# Designing a nanobody against a DUF3718 protein

The starting design was a nanobody (VHH) directed at a DUF3718 domain-containing protein from an unclassified Psychrosphaera.

Target sequence: MKSVLTIVLLATMFAPTYVKANDGLAETICSYIEVDNKSRLRKVLKANNIRIRNIYDSVLCDGQTMLRFAITSEANSVGGFIVSKLPVVALNTPESNGKTLVQWADEFGHSASPVVAIARDRMGE

Starting nanobody: QVQLVESGGGLVQAGGSLRLSCAASGFTSPIRFTAWYRQAPGKEREWVAAIAGRGGRTKYADSVKGRFTISRDNAKNTVYLQMNSLKPEDTAVYYCYVPDGRDYWGQGTQVTVSA

Predicted structure:
């Protein structure tokens, strides 16, 4: 019996690892964003000891970051809450599509969003 | 590989109707969010309508509410925009958009509404 050396090299290069909201907690968070329910969002985060800044890079809602999803859902109360909880360095960092939130908003016709206004203010616009 | 193809644009008189289609191919996951945007010459791109989620929840810009209807046929991977009571200010290139970690756009379809 002869064993041949089997080398399995799994190379993942430059692919952001996002968890899409399919089930469980992520889906619940995304549903509260979609309906602009800040009170329930805050409660579920508290109950699970979750900070927005710790999950922002790992949660996608219908294929979007939480802030883009809030903006395209016209969820200004929740969007304002989320954007206020992120560190300024995160607002200055390109998201999964290669653009910062503000760059995306300007290119996609969301420049007038109250959420974007808060982001600009925090970034020292 | 991934493609979004808009169709159904054209020239129509004010008060008329058009139905746009956005056919999607090459996606590996179910598409849960699709939006229509439009851009007139010399103007910023403008969000028009979206359909989202497993239940197909719809939202519309105020400028098109009551005149436009977005719908989805999951079997055909196609999203539609029914545009009724068209006005000259609806003249634009219409784009479909699907986010799936990355941003995917179609090449657009021209809609022209004459007075």
């Amino acid at each position: 019996m002869k064993s041949v050396l089997t080398i399995v090299l799994l190379a993942t290069m430059f692919a952001p690892t996002y968890v899409k909201a399919n089930d469980g907690l992520a889906e619940t968070i995304c549903s509260y964003i979609e309906v602009d329910n800040k009170s329930r969002l805050r409660k579920v985060l508290k109950a699970n000891n979750i900070r927005i800044r710790n999950i922002y890079d790992s949660v996608l809602c219908d294929g979007q970051t939480m802030l883009r999803f809030a903006i395209t859902s016209e969820a200004n109360s929740v969007g304002g809450f989320i954007v206020s909880k992120l560190p300024v360095v995160a607002l200055n960092t390109p998201e999964s599509n290669g653009k910062t939130l503000v760059q995306w908003a300007d290119e996609f016709g969301h420049s007038a969003s109250p959420v974007v206004a808060i982001a600009r203010d925090r970034m020292g616009e | 590989q991934v493609q979004l193809v808009e169709s159904g644009g054209g020239l129509v008189q004010a008060g008329g109707s058009l139905r746009l289609s956005c056919a999607a191919s090459g996606f590996t996951s179910p598409i849960r969010f699709t939006a229509w945007y439009r851009q007139a010459p010399g103007k910023e791109r403008e969000w028009v309508a979206a359909i989202a989620g497993r239940g197909g929840r719809t939202k519309y810009a105020d400028s098109v509410k009551g005149r436009f209807t977005i719908s989805r046929d999951n079997a055909k991977n196609t999203v539609y925009l029914q545009m009724n009571s068209l006005k000259p200010e609806d003249t634009a290139v219409y784009y479909c958009y699907v986010p799936d970690g990355r941003d995917y756009w179609g090449q657009g379809t021209q809609v022209t509404v004459s007075a």

All structures and binding changes were computed by a model, and none was measured. Numbering runs sequentially along each chain and follows no antibody scheme.

The binder's CDR1 rested on target D62 and T72, while CDR2 reached target E27, E34 and S73. CDR3 lay along target G63 and Q64 and extended to S96 and N97. Binder Y37, Y97, D103 and W105 gathered around target F108. This design was the first baseline, the best so far against which each round was judged.

## Round 1: D100W + G101Y

In CDR3, D100 formed a salt bridge with target K20, and the backbone of G101 hydrogen-bonded to target G63 and S96. Predicted binding deteriorated after these mutations. The model could not place the variant reliably. Adjacent bulky aromatics may have crowded the loop, though their effects were not separated.

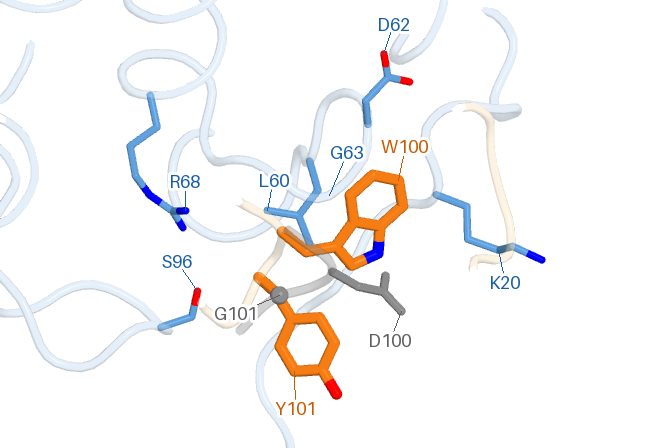
G101Y and D100W near target K20, G63 and S96, with old side chains gray, new ones orange and target residues blue. Here and below, any dashes link polar atoms that lie close in one sampled model; only those that persist from model to model count as bonds in the text.

## Round 2: P30S + F33Y + A52I

In CDR1, P30 had no steady contact and F33 packed against target T72; in CDR2, A52 only grazed target E34 and D62. Put simply, the mutations were predicted to make the binder stick far more tightly, and the variant became the baseline.

Y33 packed against target F69 and T72 and hydrogen-bonded to T72's side chain and backbone. I52 reached target E34, F69 and S73, although binder K59 stopped packing on S73. S30 stayed clear of the target. The added hydroxyl and fuller packing plausibly helped, but no mutation was tested alone.

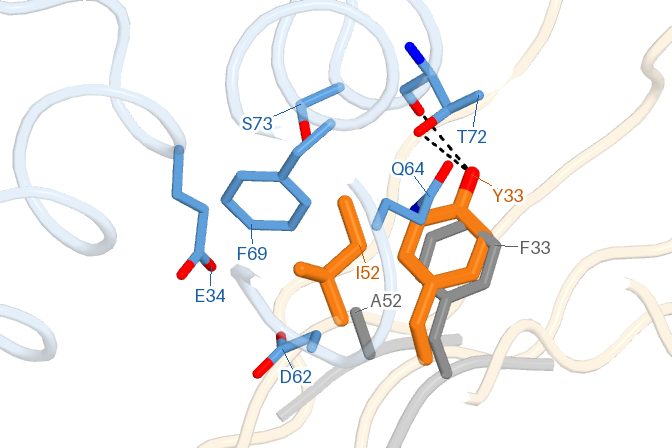
F33Y and A52I near target E34, F69, T72 and S73.

## Round 3: Y97L + D100T

In CDR3, Y97 packed against target F108, while D100 now only brushed target G63. The mutations left a much weaker predicted binder, without a dependable pose. Losing an aromatic partner for F108 could have been the cause, but D100T may have contributed.

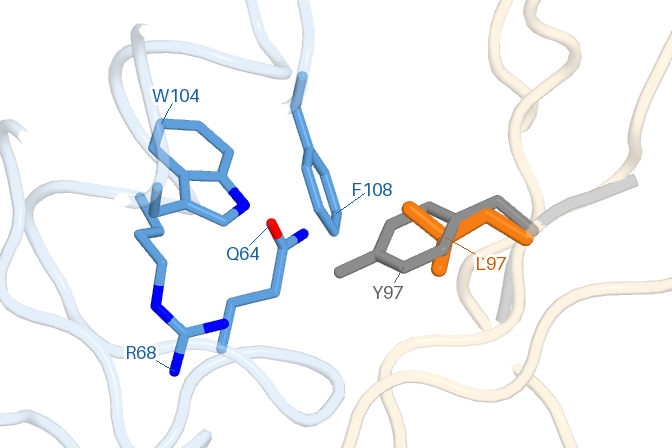
Y97L, overlaid on the baseline pose, near target W104 and F108.

## Round 4: G55L

G55, in CDR2, made no lasting contact with the target. The variant's predicted binding underperformed the baseline. L55 made none either, so contacts did not explain the loss. Glycine permits backbone angles that leucine resists, and the loop may have relied on them.

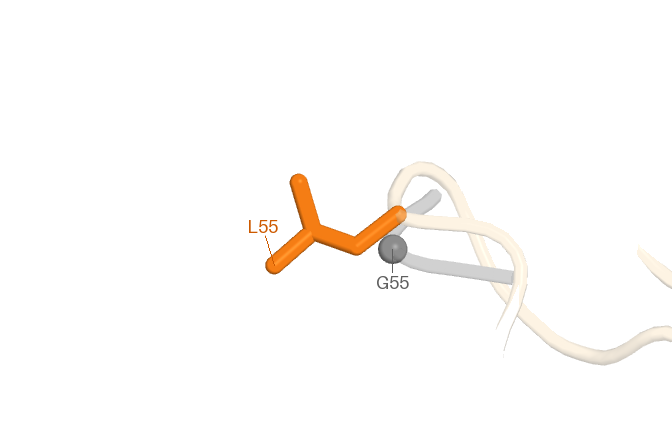
G55L, with no target residue close enough to be drawn.

## Round 5: R57F + G101R

R57, in CDR2, packed against target E34, and the backbone of G101 bonded to target G63, S96 and N97. The call was that predicted binding was sharply down. No convincing pose emerged. One mutation removed a positive charge beside an acidic residue and the other enlarged CDR3, and this round could not distinguish their effects.

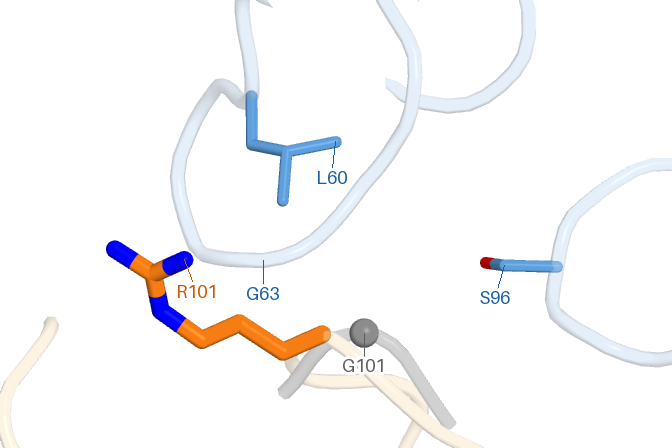
G101R near target L60, G63 and S96.

## Round 6: G101H

This mutation changed only G101, with its backbone bonds to target G63, S96 and N97. Per the model, it probably lowered affinity. H101 packed on target S96 but lost the N97 bond, and the pose shifted. Binder R32 and R54 gained bonds to target E34, and Y37 to target F108, while Y33 lost its T72 hydrogen bonds and F69 packing. The short, rigid ring may have fitted poorly between the target's loops.

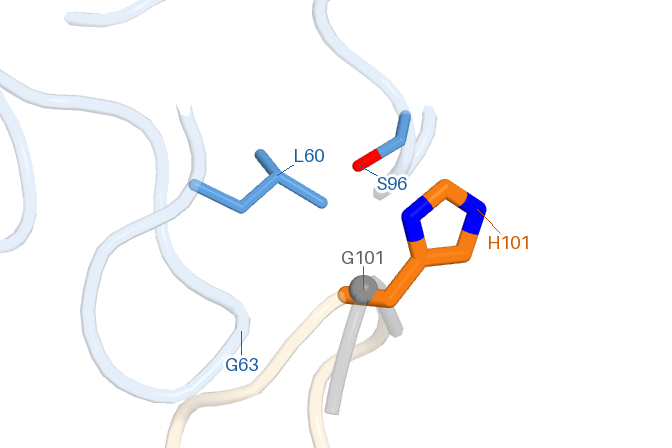
G101H near target L60, G63 and S96.

## Round 7: Y33K + A50D + D100E

Binder Y33 contacted target F69 and T72, while A50 in CDR2 grazed target T72 and D100 grazed target G63. Modelled binding deteriorated greatly, and the docking became uncertain. Replacing the ring and putting new charges near T72 may have spoiled that patch, though the individual costs were unknown.

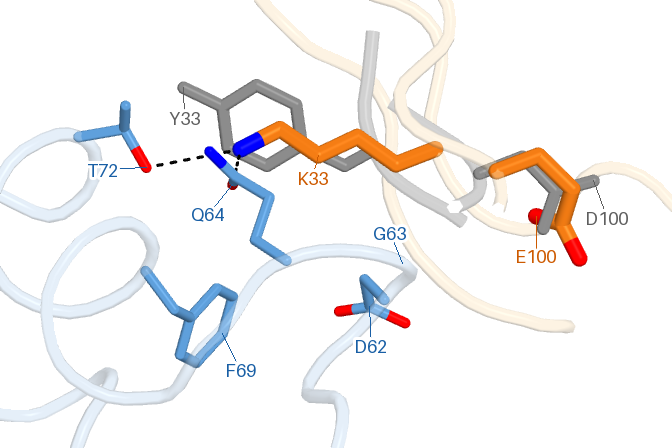
Y33K and D100E near target G63, F69 and T72.

## Round 8: G101R

The mutation from round 5 came alone this time, at the glycine bonded to target G63, S96 and N97. It was predicted to make the binder stick more tightly, and it joined the baseline.

R101 kept those backbone bonds and added packing on target L60. The pose shifted: binder S29 met target D62, R32 formed a salt bridge with target E34, and Y37 bonded to target F108's backbone. Y33 lost its T72 hydrogen bonds and F69 packing. Since histidine caused similar changes, arginine's advantage probably lay in a long, flexible chain that reached L60 while preserving the N97 bond. The result also implicated R57F, alone or in combination, in round 5.

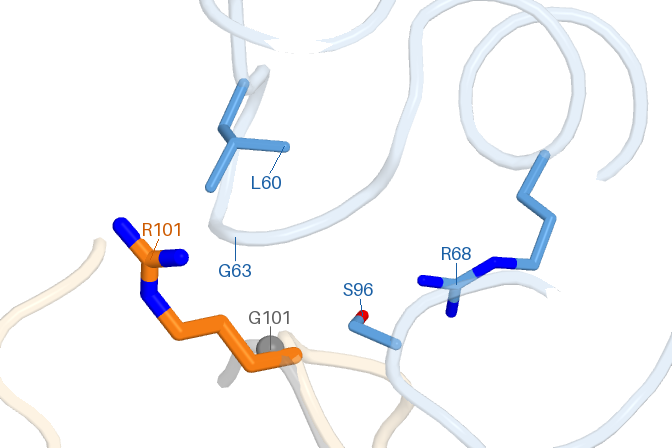
G101R near target L60, G63, R68 and S96.

## Round 9: S29Y + R32L + R102N

In CDR1, S29 packed on target D62, and R32 formed salt bridges with target E34 and D62. R102, in CDR3, skimmed target N97. The mutations left a far weaker binder in the prediction.

Y29 touched target D62 and G63, L32 contacted target D62 and F69, and N102 made no steady contact. Binder D103 switched its salt bridge from target K99 to R68. The added packing may not have repaid the loss of R32's charge, though the other mutations could also have hurt.

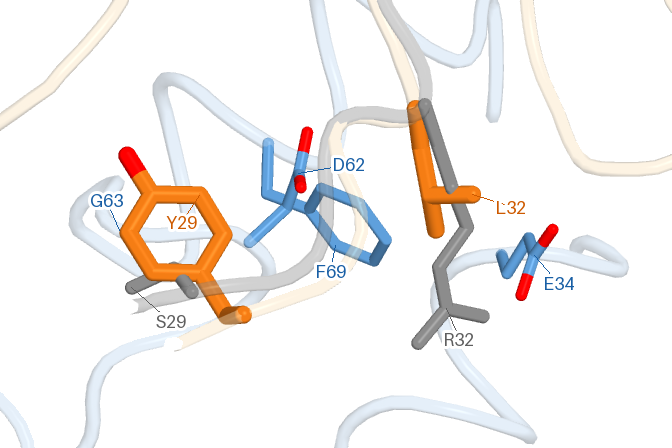
R32L and S29Y near target E34, D62, G63 and F69.

## Round 10: S30T + D100A

Binder S30 lightly touched target D62, and the backbone of D100 bonded to target R68. The variant's computed binding fell short of the baseline. T30 and A100 kept those contacts, and binder R32 added packing on target E34, so the contacts offered no explanation.

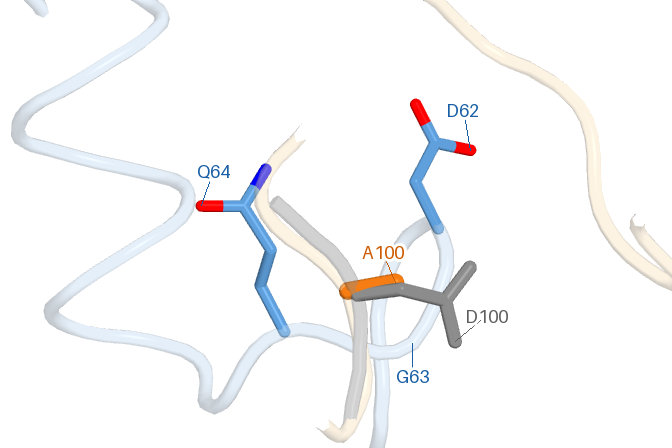
D100A near target D62, G63 and Q64.

## Round 11: R57N + Y97R + D103E

Binder R57 now bonded to target S73 and E74, and Y97 contacted target W104 and F108. D103, in CDR3, touched target N97 and F108 and formed a salt bridge with K99. Here the call was a steep drop in predicted binding, with no trustworthy pose. Losing R57's charge, losing Y97's ring or lengthening the acid could each have been responsible.

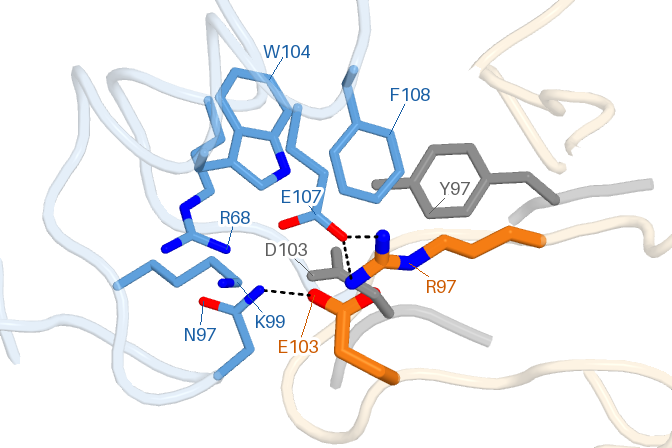
D103E and Y97R near target N97, K99, W104 and F108.

## Round 12: Y33R

By now, binder Y33 only packed against target T72. Per the model, the mutation probably lowered affinity severely. The variant found no settled pose. This isolated change suggested that T72 suited a flat ring better than a flexible, charged chain, consistent with round 7.

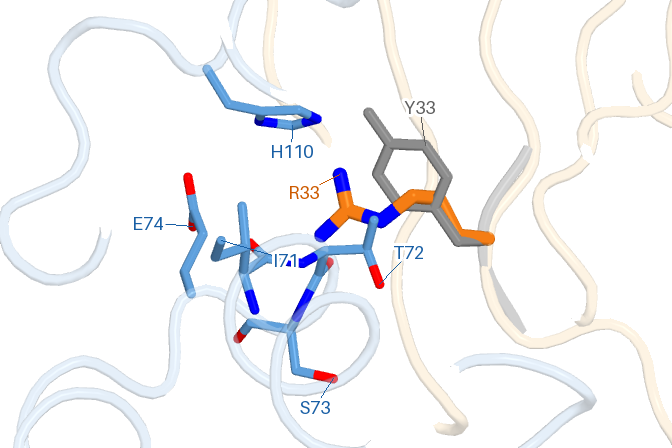
Y33R, overlaid on the baseline pose, near target T72, S73 and E74.

## Round 13: I52L + R101G

Binder I52 packed on target S73, while R101 packed on target L60 and bonded to G63, S96 and N97. Predicted binding deteriorated after the pair of mutations.

L52 packed on target E34 and F69 instead, and G101 lacked the L60 and N97 contacts. As the pose shifted, binder R32 traded target E34 for E27, and S29 left target D62. Undoing round 8 probably accounted for some of the loss, leaving the effect of I52L unclear.

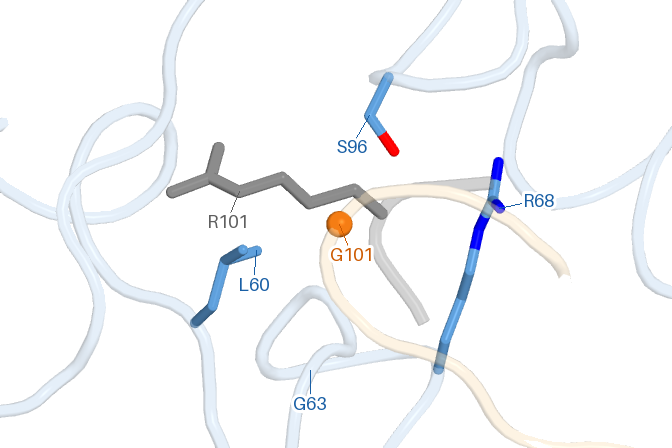
R101G near target L60, G63, R68 and S96.

## Round 14: S29Q

Binder S29 rested against target D62. Put simply, the mutation was expected to make the binder stick much less tightly. Q29 kept that packing and even hydrogen-bonded to D62's backbone, so the contacts did not explain the result. Together with round 9, it hinted that larger side chains fitted poorly here.

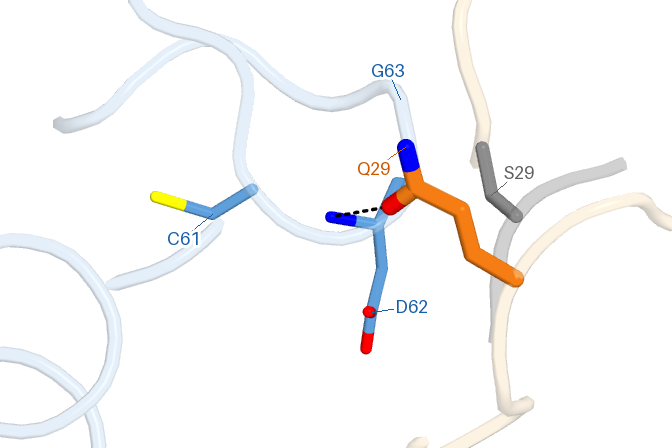
S29Q near target C61, D62 and G63.

## Round 15: G53I + R102K + D103N

G53, in CDR2, grazed target E34, and R102 grazed target N97. Binder D103 engaged target N97, K99 and F108. The mutations left a far weaker predicted binder whose position was unresolved. Neutral asparagine could not keep the K99 salt bridge, and isoleucine may have strained CDR2, but neither was tested separately.

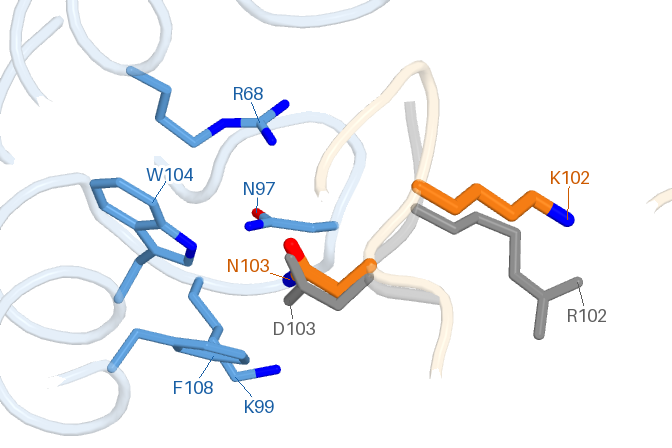
D103N and R102K, overlaid on the baseline pose, near target N97, K99 and F108.

## Round 16: R57S + Y97F

Binder R57 bonded to target S73's backbone and formed a salt bridge with E74; Y97 hydrogen-bonded to target W104 and packed on F108. The variant's modelled binding fell far below the baseline, and no reliable pose was found. Serine lacked arginine's reach and charge, while phenylalanine kept the ring but lacked the hydroxyl. Either loss could have mattered.

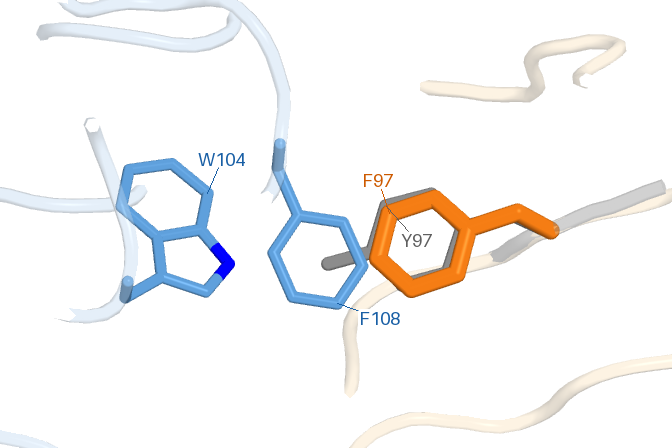
Y97F, overlaid on the baseline pose, near target W104 and F108.

## Round 17: K59Y + D100R + D103Q

K59, in CDR2, formed a salt bridge with target E74, as binder D103 did with target K99. The backbone of D100 bonded to target R68. The computed call was that binding was far down, with the pose left uncertain. The combination removed those charge pairings and put arginine near R68, so poorer electrostatics was a plausible cause.

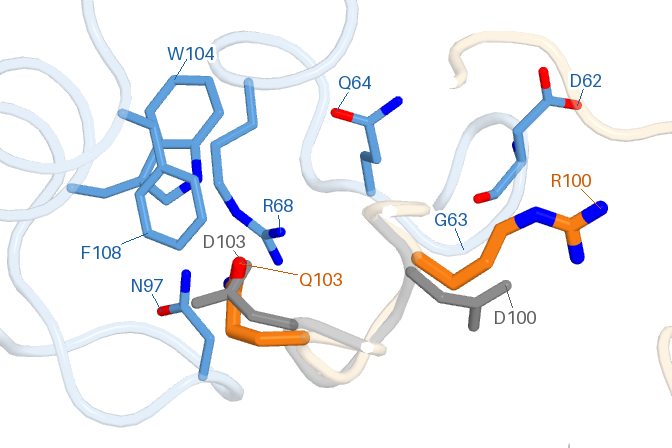
D103Q and D100R, overlaid on the baseline pose, near target R68, N97 and F108.

## Round 18: R54S + R102D

R54, in CDR2, held target E34 through a backbone hydrogen bond and a salt bridge, while R102 only skimmed target N97. Per the model, the mutations probably boosted affinity greatly, and the variant became the baseline.

S54 kept the backbone bond and replaced the salt bridge with a hydrogen bond; D102 still barely met target N97. Binder R32 gained packing on target E34 and F69 and a backbone bond to D62. Serine may have given R32 room, and aspartate may have suited the region around target K99, but the credit could not be divided.

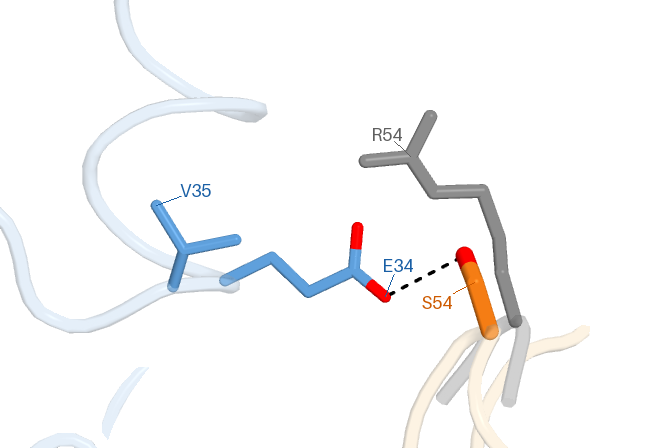
R54S near target E34 and V35.

## The resulting design

The round 18 variant was the best overall, with a confidently modelled interface and far stronger predicted binding than the start. It carried P30S + F33Y + A52I + R54S + G101R + R102D.

Final nanobody: QVQLVESGGGLVQAGGSLRLSCAASGFTSSIRYTAWYRQAPGKEREWVAAIIGSGGRTKYADSVKGRFTISRDNAKNTVYLQMNSLKPEDTAVYYCYVPDRDDYWGQGTQVTVSA

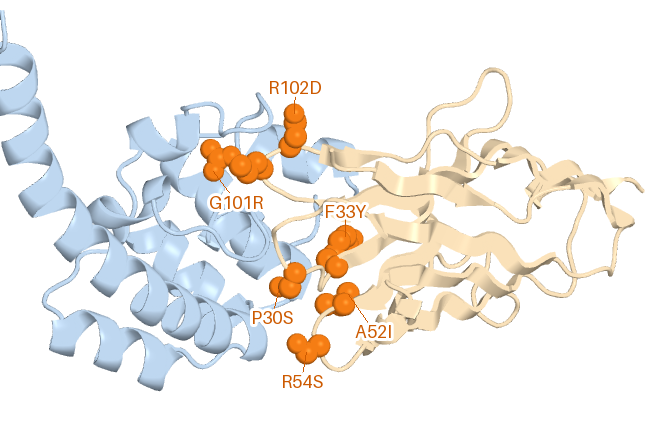
The final complex, with the target pale blue, the binder pale orange and side chains that differ from the start as orange spheres.

## What this target wants

The predictions favored positive binder residues at the target's acidic sites: R32 at E34 and D62, and R57 and K59 at E74. Binder D103 supplied the opposite charge for target K99. Aromatic Y37, Y97 and W105 surrounded target F108, with Y97 also bonding to W104. Much of this evidence came from contacts and combined mutations.

Single mutations argued more directly for a ring over arginine at binder position 33, small serine at 29 and glycine at 55. They also favored arginine at 101, where it packed on target L60 while its backbone held the target's loops. I52, S54 and D102 were favored as parts of combinations.

The changes to avoid, according to the predictions, were added bulk at 29 or 55, a positive charge at 33 and a ring at 101. Every variant that replaced R57, Y97, D100 or D103 also fared worse, though always alongside other mutations.